# Designing a minibinder for a tail assembly chaperone

The target was the tail assembly chaperone E/41/14-like protein from Pseudomonadota, or possibly one domain of it.

Target sequence: METNMDTQNAFQHTLETPIQRGDQTISSITLRKPSVQTLRGLSLGSLVQMDVDSISKLLPRISSPTLTAGEIAALDPADLLALCAGISNFFLTRAQRESLPG

Starting binder sequence: DEEEEEEEELLLLKILLPLQLISLYRLFAKLFRKKVREEAAAAAAAGGEEEAEEESRRKIRRFFRRGQRILSKQFSLYKSILEERERAAQ

Predicted complex (target, then binder):
């Protein structure tokens, strides 16, 4: 049976600058596709425009391991850009499938 | 009505995909400027020695190449999506 790792439902990223958590080193982040409930209180327009404050609020809700606000603020810029690209793919696929005039 | 909805969807994608790519490019440009400032500060903190300055230049080039790869991947993805939808519409 083929692995059911759907890239449209999850996005894996290997960090340029691993995150230190005491004795643990986090080298990889997986983002889950956000649900409607996960997006509560966030502006979809701001997320689509890659507003860093909005992205920073979303990341703890969808990351595995769950990132703290401090860890997000300290991310290497290349890692942040890669995560933002992954998030944009989640929103693009949703808009593509659910954006019917109505 | 079904045909009109497909045309509207394709037009939306033709507008949405470039806008998202522009947003990612703007973010990349912002982060690139931040990276340059951070590496300049790091080189100054290390005394401005040639080895420290070369290390900073290497990190900036690595960031630039990585950002280009990310954006190129997104462009290719968006192009593939549009090509598939145009083929399906024929």
């Amino acid at each position: 049976m083929e692995t059911n790792m759907d890239t449209q439902n999850a996005f894996q990223h290997t960090l340029e600058t691993p995150i230190q958590r005491g004795d643990q080193t986090i080298s990889s982040i997986t983002l889950r596709k956000p649900s409607v409930q996960t997006l509560r209180g966030l502006s979809l327009g701001s997320l689509v425009q890659m507003d860093v404050d909005s992205i920073s609020k979303l990341l703890p809700r969808i990351s595995s391991p769950t990132l703290t606000a401090g860890e997000i603020a300290a991310l290497d810029p290349a890692d942040l850009l890669a995560l933002c690209a992954g998030i944009s793919n989640f929103f693009l696929t949703r808009a593509q499938r659910e954006s019917l005039p109505g | 009505d079904e045909e009109e909805e497909e045309e509207e969807e394709l037009l939306l994608l033709k507008i949405l995909l470039p806008l998202q790519l522009i947003s990612l490019y703007r973010l990349f440009a912002k982060l690139f400027r931040k990276k340059v400032r951070e590496e300049a500060a790091a080189a100054a903190a290390a005394g401005g020695e040639e080895e420290a300055e070369e290390e900073s230049r290497r990190k900036i080039r690595r960031f630039f190449r990585r950002g280009q790869r990310i954006l190129s991947k997104q462009f290719s993805l968006y192009k593939s999506i549009l090509e598939e939808r145009e083929r399906a519409a024929q």

All structures and binding outcomes here were predicted from computer models of the binder with its target, and none was measured.

Round 1. The starting design served as the baseline, and mutating R to N at position 62, in the binder's second helix, was predicted to be neutral. The arginine had formed a salt bridge with target E16, whereas asparagine found no lasting partner. Binder R66 gained a salt bridge to target D79, which may have compensated, while binder L17 and Y78 lost contact with target L92. The mutation was not kept.

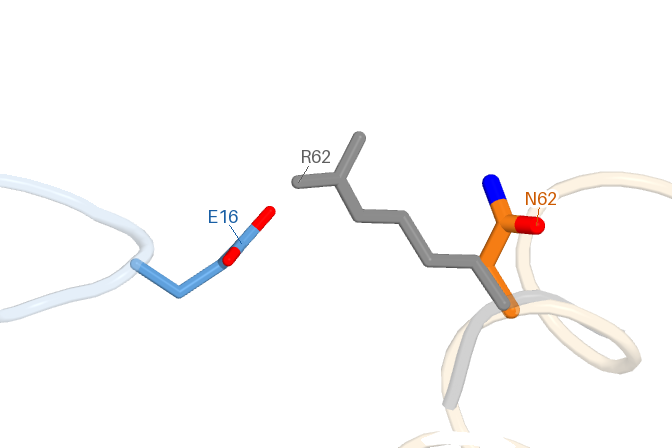
R to N at position 62 beside target E16, with the old side chain in gray, the new one in orange and target residues in blue. The close-ups each come from a single predicted structure, whose polar contacts are dashed; some don't hold up in repeat predictions, and the text doesn't count them.

Round 2. Changing L to F at position 24, in the first helix, left the design scoring about level with the baseline. Leucine had rested against target M50, C84 and A85, and the larger ring added L81 and S88. This largely nonpolar patch apparently had room for either side chain, but the extra contact brought no advantage, and leucine stayed.

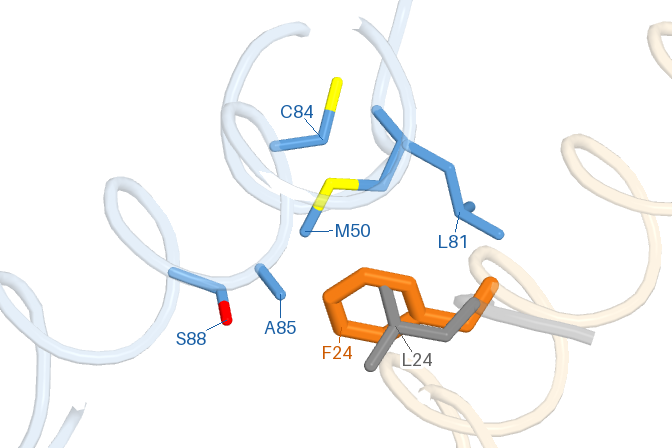
L to F at position 24, with target M50, L81, C84, A85 and S88.

Round 3. Two first-helix mutations, L to H at position 13 and Q to S at position 20, together left predicted binding about the same. Histidine gave up the leucine's contact with target Q96, and serine only grazed target V48 and M50, where glutamine had packed against V48. Perhaps offsetting this, binder S23 gained a hydrogen bond to the target V48 backbone, and binder L24 reached target L81. Neither mutation was retained.

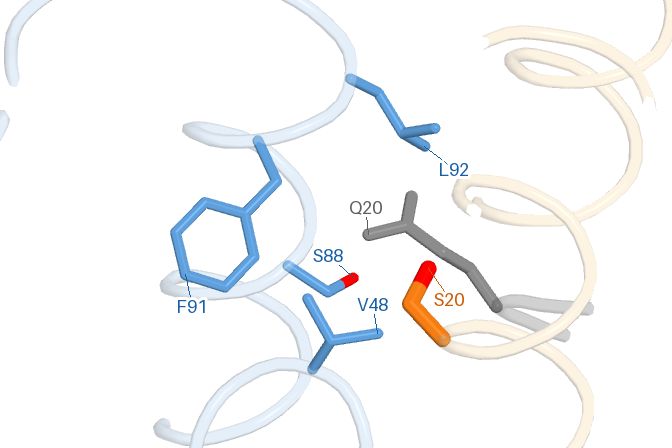
Q to S at position 20, with target V48, S88, F91 and L92.

Round 4. With L to V at position 31, in the first helix, the design was predicted to bind worse than the baseline. Leucine had touched both P77 and L81 of the target, but valine reached only P77. Both side chains are hydrophobic, so the likely cost was valine's shorter reach, possibly along with its lower preference for helices. The baseline kept its leucine.

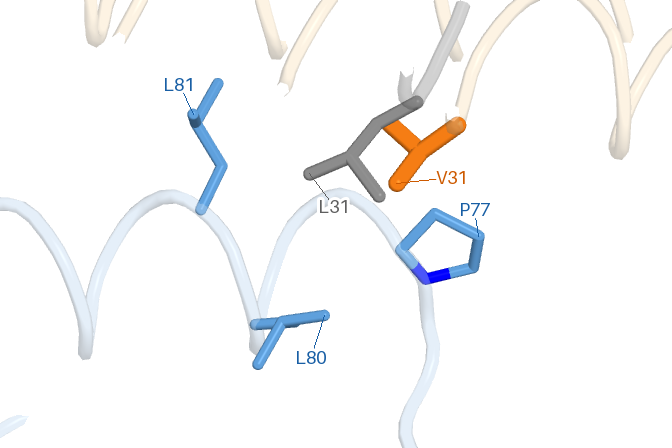
L to V at position 31, with target P77, L80 and L81.

Round 5. The mutation of L to I at position 27, one helical turn earlier, scored below the baseline and was discarded. Leucine had lain against target L81 and C84, whereas isoleucine met M50 instead. The two residues are the same size but branch at different carbons, which suggested that shape mattered here beyond simple hydrophobicity.

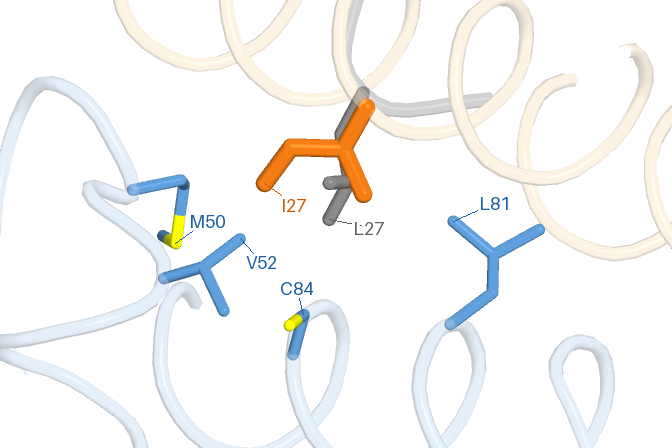
L to I at position 27, with target M50, V52, L81 and C84.

Round 6. Mutating E to V at position 9, early in the first helix, was predicted to be neutral. Glutamate had made no persistent contact, and valine only brushed target A95, as might be expected at the rim of an interface. Elsewhere, binder Q20 and S23 gained hydrogen bonds to the target backbone at S88 and V48, respectively, while binder Y78 lost its packing with target L92. The baseline was unchanged.

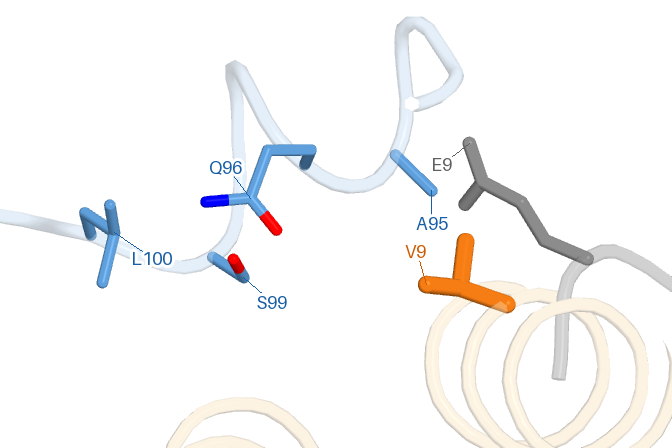
E to V at position 9, with target A95, Q96, S99 and L100.

Round 7. When L to I at position 16 was combined with L to W at position 27, both in the first helix, predicted binding was far weaker. Binder L16 had lacked a stable target contact, while L27 had sat against target L81 and C84. The mutant could not be placed reliably on the target, so its contacts were unknown. Tryptophan may have been too bulky for the leucine's site, although its effect could not be separated from that of the other mutation. Both were dropped.

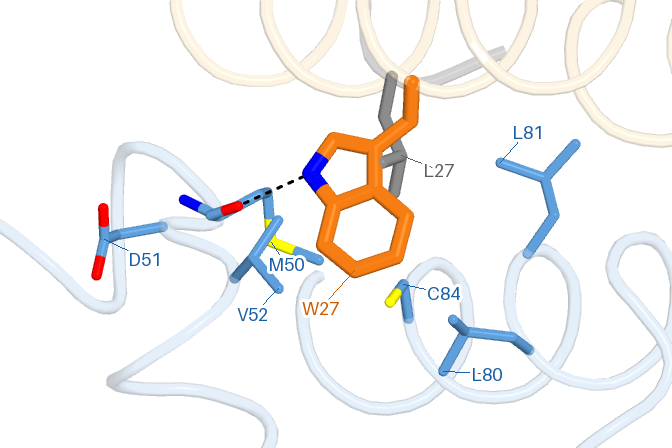
L to W at position 27, with target M50, D51, V52, L80, L81 and C84.

Round 8. A second-helix pair, R to E at position 69 and K to T at position 73, scored above the baseline. Neither original residue had engaged the target consistently. Afterward, threonine packed against target M1 and glutamate lightly touched it. The gain could have come from this contact with the target's N terminus or from reducing the positive charge on a very basic stretch of the binder, and neither mutation was tested alone. Both entered the new baseline.

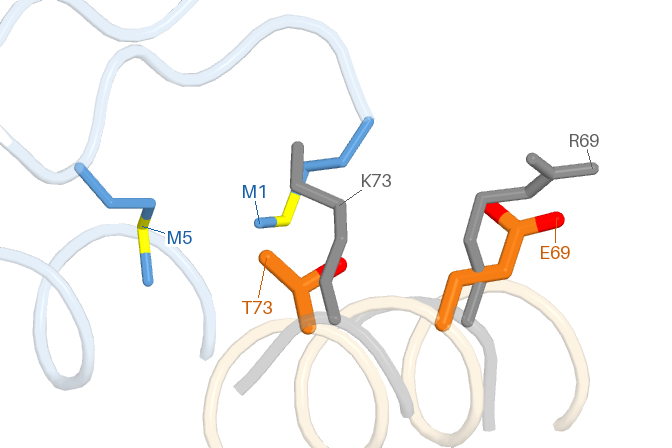
R to E at position 69 and K to T at position 73, with target M1 and M5.

Round 9. Exchanging R for K at position 66, in the second helix, was neither superior nor inferior by the score. Lysine preserved the salt bridge to target E16 and added packing against E16 and A78, while binder E9 picked up target S99. Either positively charged side chain seemed adequate beside the target's glutamate, and arginine remained.

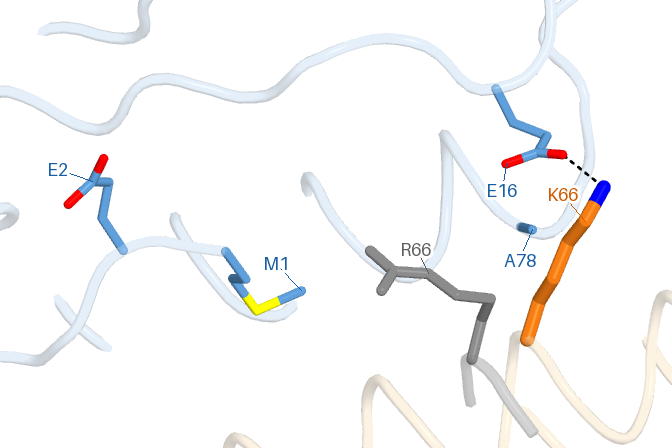
R to K at position 66, with target M1, E2, E16 and A78.

Round 10. The design with V to K at position 36, in the first helix, was predicted to bind about as well as the baseline. Neither side chain held a contact with the target, which probably explained why adding a charge mattered so little. The mutation was not carried forward.

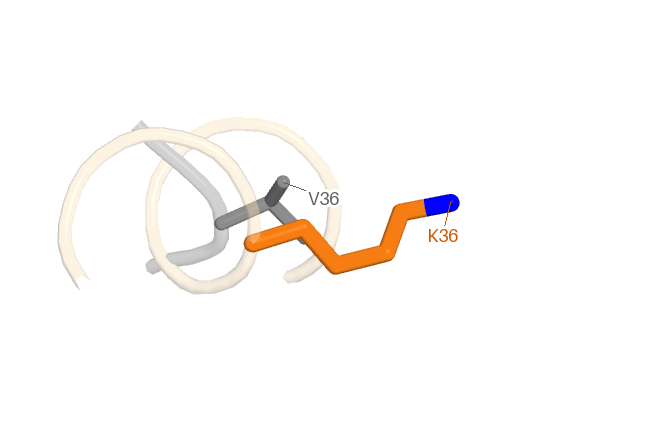
V to K at position 36, with no target residue near enough to be drawn.

Round 11. Together, F to W at position 28 in the first helix and R to Q at position 62 in the second were predicted to be deleterious. Tryptophan leaned on target L81 as phenylalanine had, while glutamine lost the salt bridge to target E16. Losing that bridge had been tolerated in round 1, which cast some suspicion on the larger ring. However, no replacement bridge appeared this time, so either mutation could have contributed. The pair was set aside.

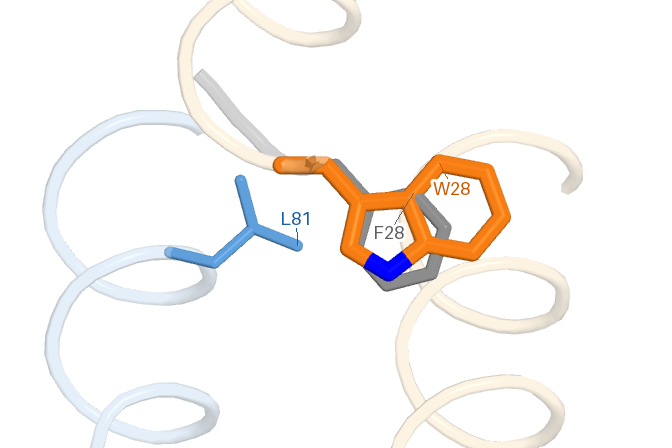
F to W at position 28, with target L81.

Round 12. Mutating E to L at position 84, late in the binder's second helix, gave a design that scored far below the baseline. Neither residue had a sustained contact with the target, so the contacts did not explain the result. Replacing a charged side chain with a hydrophobic one might have disturbed the binder itself. The glutamate was retained.

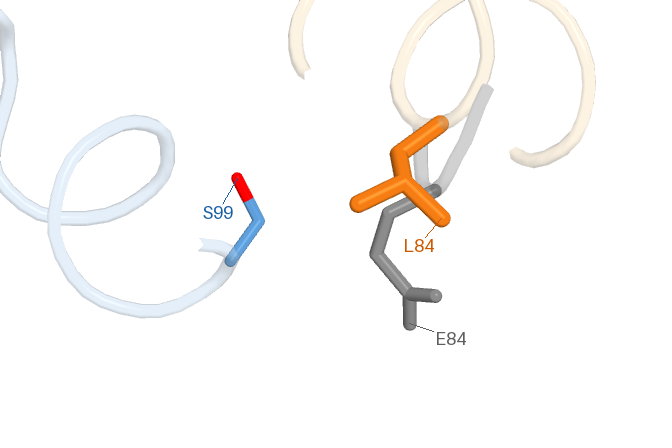
E to L at binder position 84, with target S99.

Round 13. Pairing S to L at position 23 in the first helix with I to M at position 70 in the second made the design far inferior by the score. Serine had nestled against target Q49, and isoleucine against target L81 and A82. The mutant yielded no trustworthy binding arrangement. Leucine may have crowded a site suited to a small residue, or flexible methionine may have fitted less well than isoleucine, but the round could not distinguish these explanations. Neither was adopted.

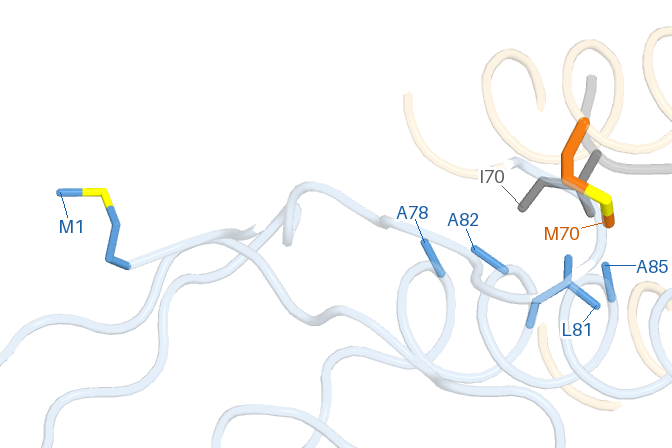
I to M at position 70, with target M1, A78, L81, A82 and A85.

Round 14. After the mutation of Q to M at position 20, in the first helix, predicted binding was stronger. In the baseline model, glutamine only skimmed target S88 and F91, whereas methionine packed against both and against L92. A nonpolar chain of similar length plausibly suited this mostly hydrophobic surface better than an amide did. That reading also fitted round 3, where serine could replace a glutamine that apparently contributed little. Methionine joined the baseline.

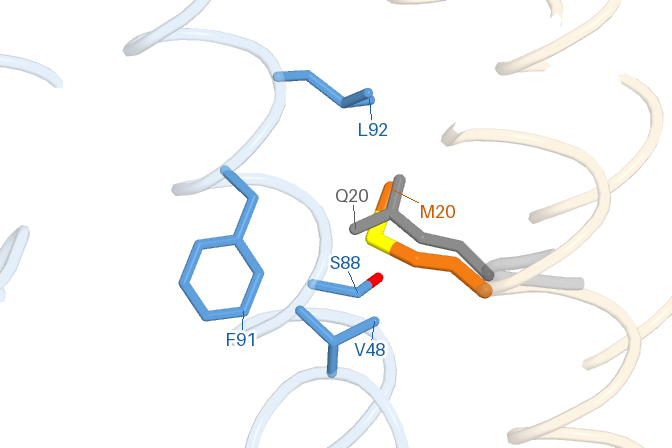
Q to M at position 20, with target V48, S88, F91 and L92.

Round 15. Changing I to V at position 81, in the binder's second helix, was predicted to be beneficial. Isoleucine had made glancing contact with target L92 and Q96, and valine retained only a light touch on L92. The smaller residue may have let its neighbors settle more comfortably, but the contacts offered no clear explanation. This design became the baseline.

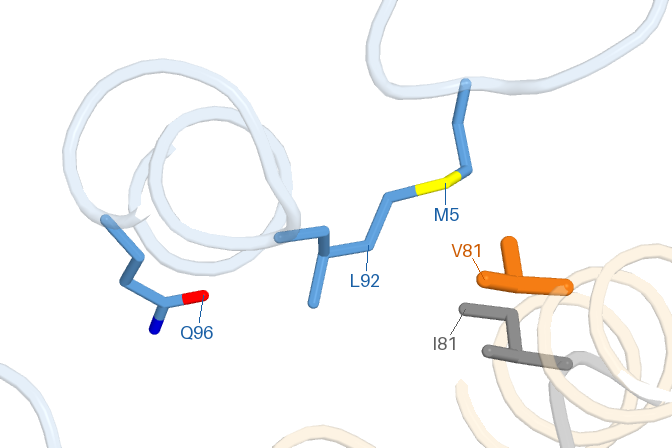
I to V at binder position 81, with target M5, L92 and Q96.

Round 16. With L to F at position 13 and L to A at position 24, both in the first helix, the design was predicted to bind far worse. Phenylalanine packed against target L92 and Q96, where leucine had only grazed L92. Alanine kept target M50 but lost C84 and A85. The binder also shifted: its M20 and S23 left target M50 and its R66 left target A78, while its L27 met target M50 and its L77 met target N89. Loss of central bulk at position 24 was a plausible cause, given that phenylalanine had been tolerated there, but alanine was never tested alone. Both mutations were rejected.

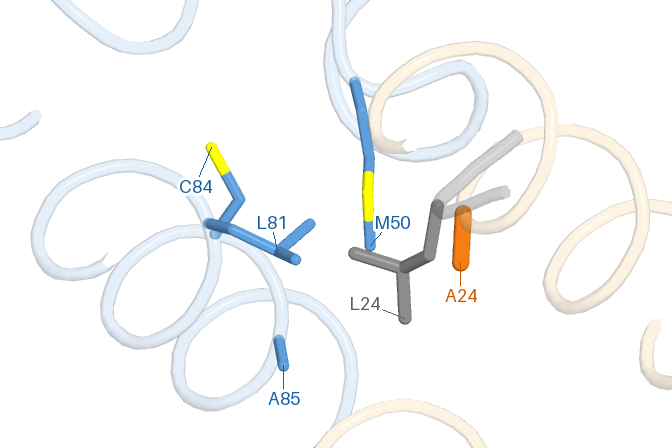
L to A at position 24, with target M50, L81, C84 and A85.

The best design was the baseline established in round 15. It carried Q to M at position 20, R to E at position 69, K to T at position 73 and I to V at position 81. It scored far above the starting design, and its interface was modeled with confidence.

Final binder sequence: DEEEEEEEELLLLKILLPLMLISLYRLFAKLFRKKVREEAAAAAAAGGEEEAEEESRRKIRRFFRRGQEILSTQFSLYKSVLEERERAAQ

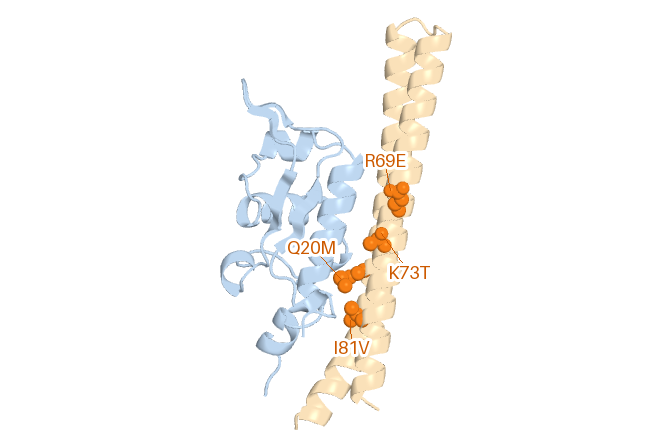
The whole final complex, with the target in pale blue, the binder in pale orange and the side chains that differ from the start as orange spheres.

Overall, the predictions favored a binder whose two helices covered the target's hydrophobic surface with closely fitting side chains. On the first helix, L24, L27, F28 and L31 together covered target M50, P77, L81, C84 and A85. Position 24 accepted leucine or phenylalanine, while leucine was preferred over isoleucine at 27 and over valine at 31. Position 20 favored a long nonpolar methionine, which in the final model lay against target V48, M50 and S88, so its exact partners varied between models. Nearby, binder L16 and L17 met target V48 and L92, respectively.

On the second helix, hydrophobic F63 and I70 covered target P77, A78, L81 and A82, and binder L77 met target M5. Binder Q74 formed hydrogen bonds with target S88 and N89, and binder Y78 with S88, although none of these preferences was tested individually. Binder R62 paired with target E16, but that bridge could be lost without cost in one setting, and position 66 accepted arginine or lysine. At the margins, the predictions favored binder E69 with T73, and valine at 81, though none was a firm contact in the final model.

The predictions argued against the beta-branched replacements at binder positions 27 and 31, and against leucine in place of binder E84. With less certainty, because each came with a second mutation, they also disfavored tryptophan at 27 or 28, alanine at 24, leucine at 23 and methionine at 70.